Mutational analysis of a minibinder against a Hymenobacter ferritin-like protein

The target was a ferritin-like domain-containing protein from Hymenobacter.

Target sequence: MNQQALKDLIKTALSALQSGGEVGAKATADALKAATNPDLRAALNQDIEVAKDWTKRIEAAIAEVGGVPSQDNKIVEAHYEVSKETQKEAETETVRDLGIISSAQLSLLYWVASFGTLREYAEAAGYTQTAQAMQQSLHEAKQADEQYTAIAKSILATK

Starting minibinder sequence: MSDVDEIRLELAILFANPTDLTEEEKERVGNSFAQAIAKVFGLSLEEATELFRDAMDEVEEFRS

This is the structural model for those sequences.
Amino acid sequence: MNQQALKDLIKTALSALQSGGEVGAKATADALKAATNPDLRAALNQDIEVAKDWTKRIEAAIAEVGGVPSQDNKIVEAHYEVSKETQKEAETETVRDLGIISSAQLSLLYWVASFGTLREYAEAAGYTQTAQAMQQSLHEAKQADEQYTAIAKSILATK
Amino acid sequence: MSDVDEIRLELAILFANPTDLTEEEKERVGNSFAQAIAKVFGLSLEEATELFRDAMDEVEEFRS
């Protein structure tokens, strides 16, 4: 693999994660306002705090790689725009809560994939601090996804 | 960078994941995001799917 092309891809990916993280944090705060299930509200609050840690890690990673181009994360923007519409169209509080969980879990799969890819690319490029930070955020994203699955199952069990 | 180019790059990052998502998980998130992109940016689903193919070609070029 061309080392310069790899480093350029890492910079672009970090810029996309920085932008996506900003969009995601706002979307999570908005989802919290709409959510009613207490366990869901607790999980969303936890995600807000974890996102601050991700922001710090991404900023440190940007510093390690020497800066990044400006970029909007169009995928995350589109995802959360659809999520907002789904929340407004929900017929009941329970349906809205389940929709919020579904949207959160889809975005967490995106974060898992992105952190995992950056971990591998950063390792190959010699950006060791970035690789370790991405691994930590990947672990946290997987834990959050498992928590949402448990909450969704609990909601569905009570019907 | 154009909106289409940014979308294609983001998809390449998603599908480049080597071990942390199963193929089923990649399909699930890829399909959901393709539908969102098509709806929000006014693309047909065929156009959004072509972005996936273009993104996968870019990943292969980086690896060669």

All structures were computed, and every effect on binding is a prediction drawn from them rather than a measurement.

1. The predicted effect of L21K was much weaker binding than in the starting design, which remained the current lead. L21, in the loop between the binder's first two helices, had rested against target L109, V112 and A113. With lysine, no reliable complex was obtained, probably because a charge was poorly tolerated on this nonpolar patch.

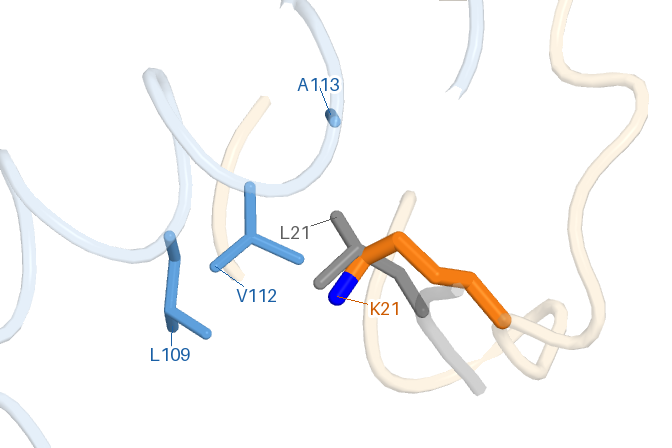
L21K beside target L109, V112 and A113, with the old side chain in gray, the new one in orange and target residues in blue. Here and below, any dashes link polar atoms that lie close in one sampled model; the text follows the consensus of the predictions, so the two can differ.

2. After E10Y, the predicted affinity was lower, and the mutation was dropped. In binder helix 1, E10 had touched target A16 and I75 and hydrogen-bonded to Q71. Tyrosine preserved the packing but lost the hydrogen bond, suggesting that the polar contact mattered.

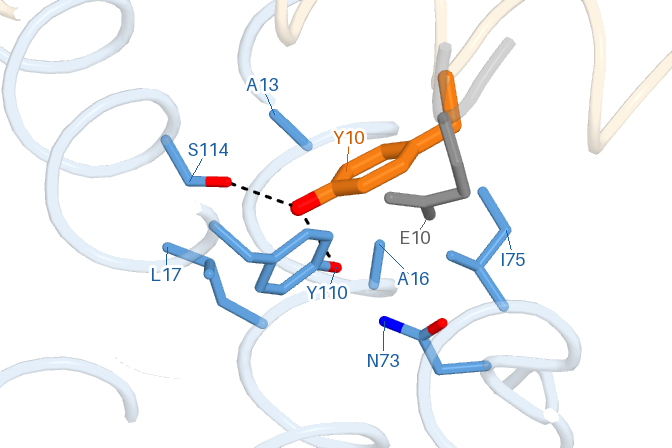
E10Y among target A16, N73, I75 and Y110.

3. The next trial concerned F33R, which was predicted to hurt binding severely and was not kept. F33, in binder helix 2, had lain against target I75, H79 and Y110. The arginine variant could not be placed with confidence, presumably because a flexible, charged side chain was a poor substitute for a ring among these residues.

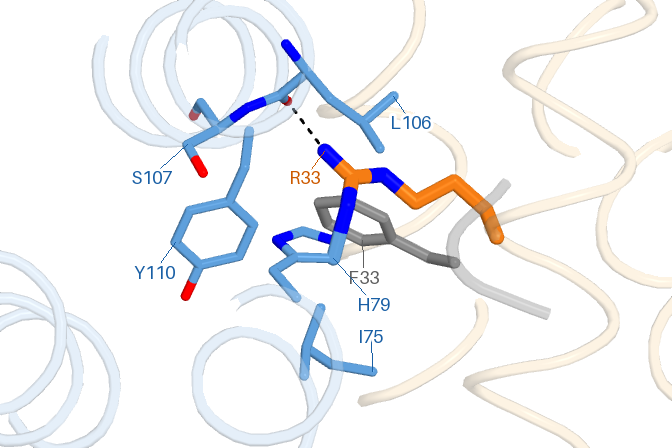
F33R with target I75, H79 and Y110.

4. With L11E, L14K and K39R together, modelled engagement with the target faded sharply, and the current lead stood. In binder helix 1, L11 had contacted target I75, and L14 target Y110 and A113, while K39 in helix 2 had formed a salt bridge with target E85. No dependable binding mode emerged. Charging the two leucine positions seemed a likelier cause than the conservative K39R, although none was tested alone.

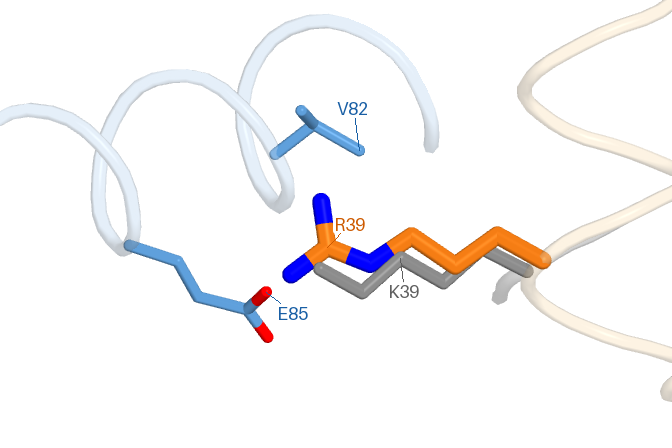
K39R near target V82 and E85, with the variant superimposed on the earlier design's pose.

5. The expected effect of E10Q was stronger binding, and this variant became the current lead. Glutamine kept the hydrogen bond to target Q71 and added others to the target backbone at D72, K74 and I75. Its packing shifted from target A16 and I75 to N73 and I75, and binder I37 also reached target I75. Unlike a carboxylate, an amide can donate hydrogen bonds to backbone carbonyls, which plausibly suited this target loop and the start of the following helix.

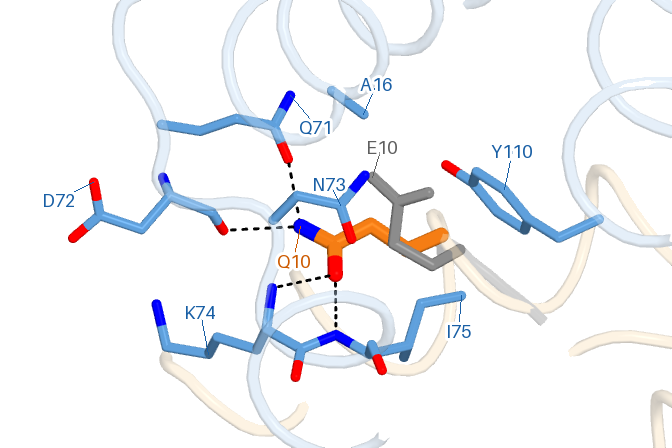
E10Q alongside target Q71, D72, N73, K74 and I75.

6. After F33Y, the modelled affinity was about the same, so the current lead retained F33. Tyrosine met the same target residues, I75, H79 and Y110. The ring apparently supplied what was needed, and the hydroxyl brought no evident benefit.

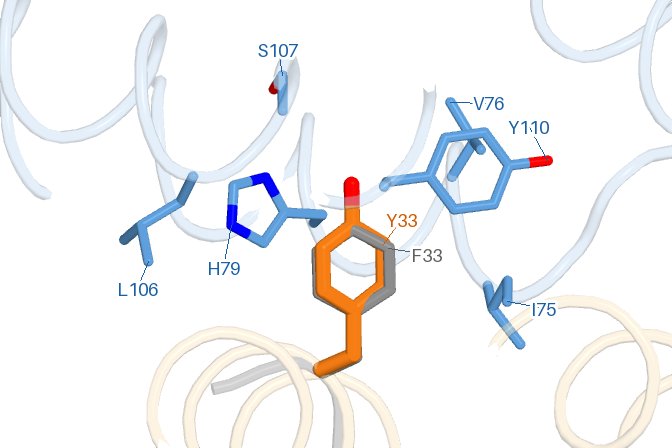
F33Y with target I75, H79 and Y110.

7. The combination of E6Q, I13R and V29L was predicted to hurt binding and was set aside. In binder helix 1, Q6 still touched target K74 but lacked the salt bridge made by E6. Binder R13 kept isoleucine's contact with target A13 and backbone hydrogen bond to T117, but lost its packing against S114 and T117. L29 in binder helix 2 met target L109 and Y110 as valine had, while binder N17 stopped packing against target A113. Either helix 1 mutation could have explained the decline.

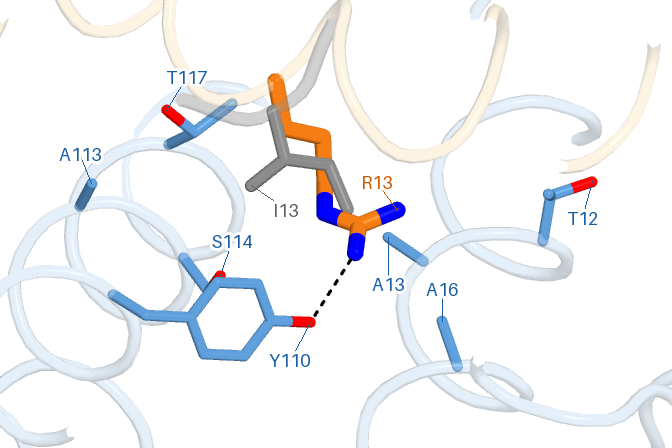
I13R near target A13, S114 and T117.

8. The N17Y variant's engagement with the target was predicted to weaken, leaving the current lead unchanged. In the binder loop, N17 had touched target A113 and hydrogen-bonded to its backbone. Tyrosine kept a backbone hydrogen bond to target T117 but lay against T117, E120 and Y121 instead. Binder I13 and A16 gained contacts, whereas binder Q10, P18 and V29 lost some. In this background, the new packing apparently did not repay the losses.

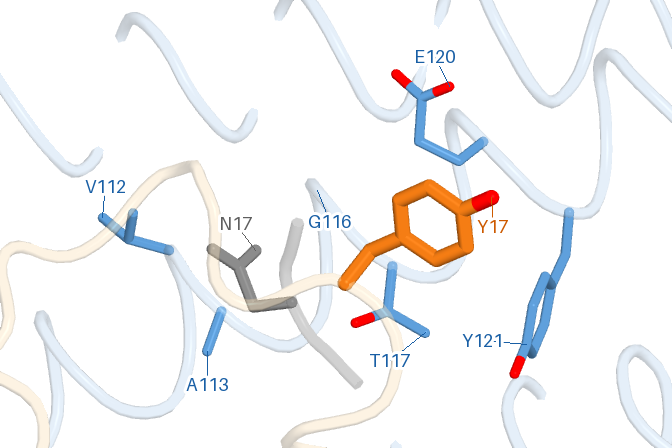
N17Y among target A113, T117, E120 and Y121.

9. The computed effect of F33L was far weaker binding, and phenylalanine stayed. Where F33 had engaged target I75, H79 and Y110, leucine yielded no convincing complex. Taken with the arginine and tyrosine variants, this implied that the site needed a broad aromatic face and that hydrophobicity alone was insufficient.

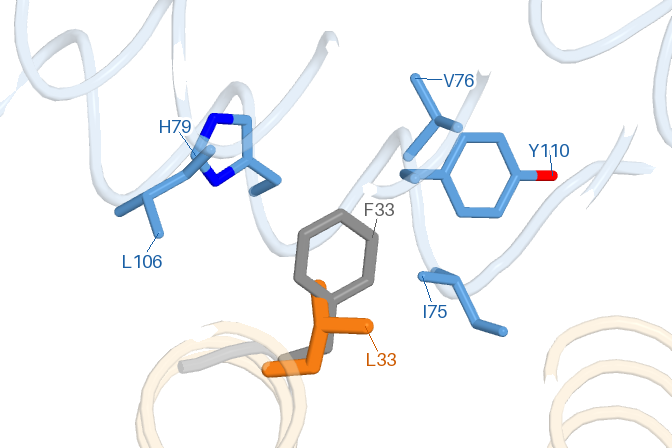
F33L with target I75, H79 and Y110.

10. After I13A, N17Y and S32W, the predicted affinity was higher, and all three entered the current lead. In binder helix 2, S32 had touched only target L106, whereas W32 also reached V82 and H79 and hydrogen-bonded to the latter. Binder A13 sat against target T12 and A13, giving up isoleucine's contacts with S114 and T117. Binder Y17 left target A113 to lie against T117 and E120. Nearby, binder A12 gained a backbone hydrogen bond to target Y121, although binder Q10 and L14 lost some earlier packing. Since N17Y alone had been unfavorable, the larger tryptophan surface may have outweighed its cost, or alanine may have let the loop settle differently; the trial did not separate these possibilities.

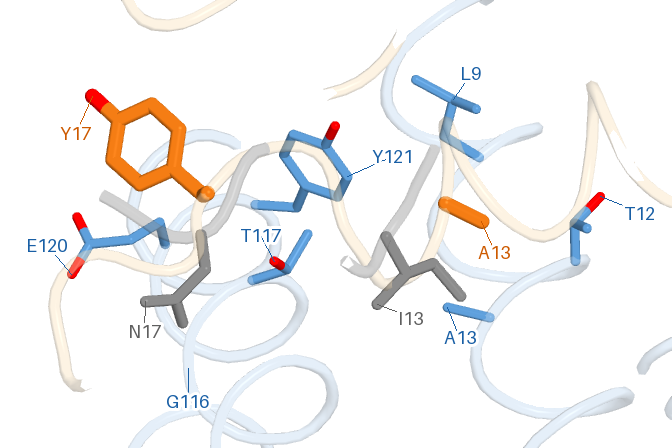
N17Y and I13A with target T12, A13, T117, E120 and Y121.

11. The next trial concerned Q10L, which was predicted to hurt binding greatly and was discarded. Binder Q10 had hydrogen-bonded to target Q71 and the backbone of D72 and K74. A leucine side chain can make no such bonds, which probably explained why the variant found no well-defined position on the target.

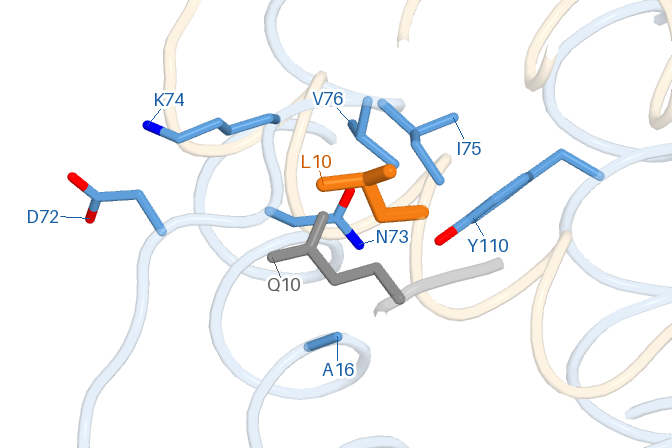
Q10L near target D72, N73, K74 and I75, with the variant superimposed on the earlier design's pose.

12. The F62L variant's modelled engagement with the target intensified, and it became the current lead. F62, near the end of binder helix 3, had touched target L9 in the starting design but by now had no consistent partner. Leucine nestled against target A5 and L9, and its backbone hydrogen-bonded to that of target N2. The smaller side chain may have fitted more readily beside the target's N-terminus.

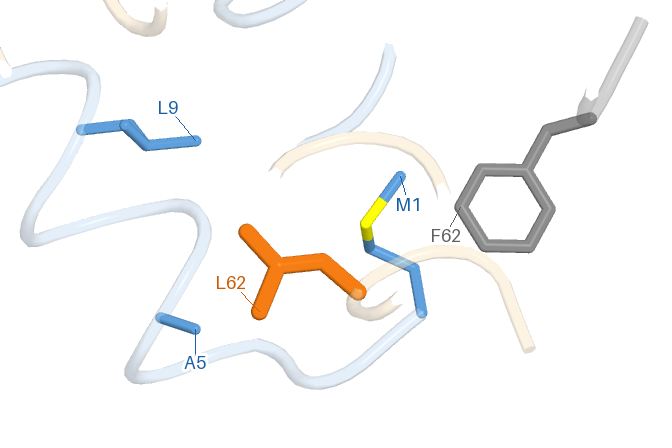
F62L beside target M1, A5 and L9, with the old binder superimposed on the new pose.

13. The expected effect of V59H was much weaker binding, so valine was retained. V59, in binder helix 3, had only grazed target Y121, and histidine made no lasting contact. Elsewhere, binder Y17 lost its packing with target T117, and binder L62 with target A5. Binder D20 exchanged a backbone hydrogen bond to target K142 for a salt bridge. These modest changes did not readily explain so large a decline, though histidine may have disturbed the binder's own packing.

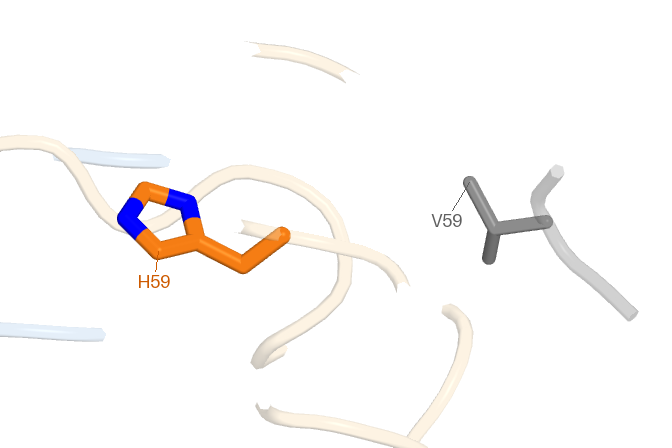
V59H, with the old binder superimposed on the new pose and no target residue near enough to draw.

14. After Q10N, Y17F and W32S, the computed affinity was far lower, and none was adopted. The shorter binder N10 still bonded to target Q71 but no longer to the backbone of D72 and K74. Binder F17 kept target E120 and Y121 but lost T117, and binder S32 kept target L106 but lost H79 and V82. All three sites surrendered contacts, so the loss could not be assigned to one.

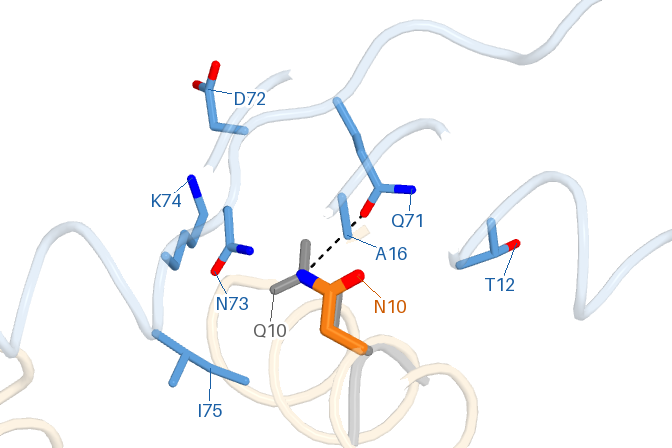
Q10N alongside target Q71, D72 and K74.

15. The combination of L14F, E25S and R28E was predicted to hurt binding severely, and the current lead stood. Binder L14 had fitted against target A13, L17 and S114, with backbone hydrogen bonds to S114 and T117. In binder helix 2, E25 had touched target L109, and R28 target L106. No reliable complex was obtained, even though E25S removed a negative charge near target D145. Crowding by phenylalanine or lost helix 2 packing may have contributed.

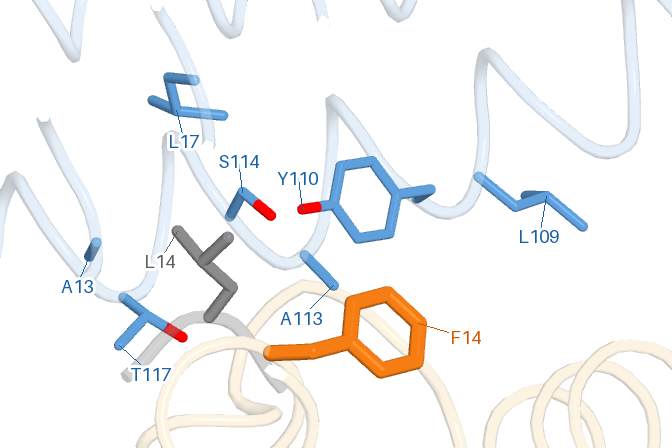
L14F among target A13, L17, S114 and T117.

16. With L21F, E25F and V40A together, predicted engagement with the target fell steeply, and the variant was dropped. Binder L21 had contacted target L109 and V112, binder E25 target L109, and V40 in binder helix 2 target A78 and E81. The variant's placement was uncertain. Two new rings may have competed for space around target L109 while alanine offered less surface, but these effects were not isolated.

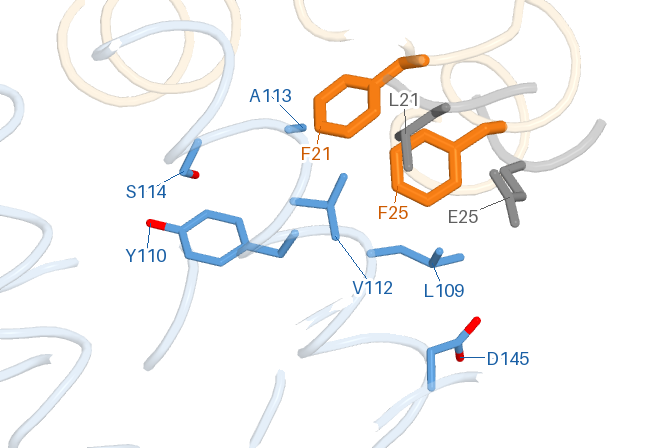
L21F and E25F near target L109, V112 and D145, with the variant superimposed on the earlier design's pose.

17. The predicted effect of L21N was much weaker binding, and leucine was kept. Binder L21 had covered target L109 and V112, whereas asparagine gave no credible bound arrangement. Because this neutral residue fared like lysine, the loss of nonpolar packing seemed a better explanation than charge alone.

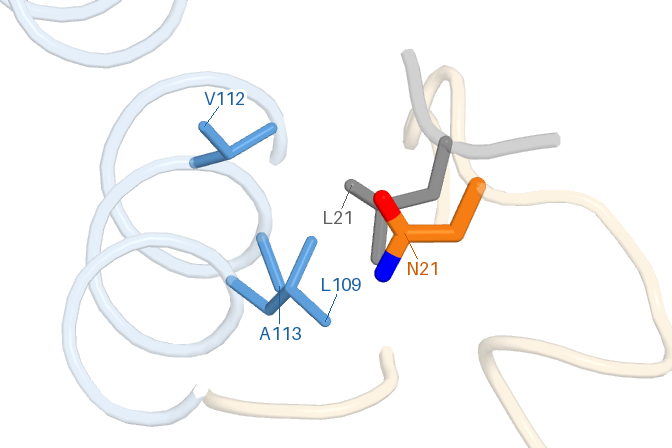
L21N beside target L109, V112 and A113.

The best design overall came from trial 12 and carried E10Q, I13A, N17Y, S32W and F62L. It was predicted to bind far better than the starting design, with a confidently modelled interface.

Final sequence: MSDVDEIRLQLAALFAYPTDLTEEEKERVGNWFAQAIAKVFGLSLEEATELFRDAMDEVEELRS

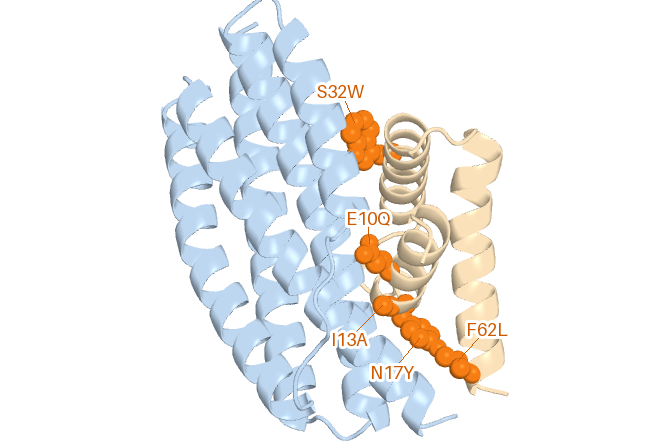
The final complex, with the target in pale blue, the binder in pale orange and side chains that differ from the start as orange spheres.

The predictions most clearly favored three binder features: leucine at position 21 against target L109 and V112, phenylalanine or tyrosine at 33 against target I75, H79 and Y110, and glutamine at 10, hydrogen-bonding to target Q71 and the neighboring backbone. They also preferred leucine to phenylalanine at 62, beside target A5 and L9. Binder A13, Y17 and W32 were favored as a set, contacting the target around T12, T117 and H79, respectively.

The predictions disfavored polar or charged residues at binder position 21, nonaromatic residues at 33, leucine or tyrosine at 10, histidine at 59, and N17Y on its own. Less directly, the combined mutations argued for preserving the nonpolar packing of binder L11, L14 and V40, and the salt bridge from binder E6 to target K74.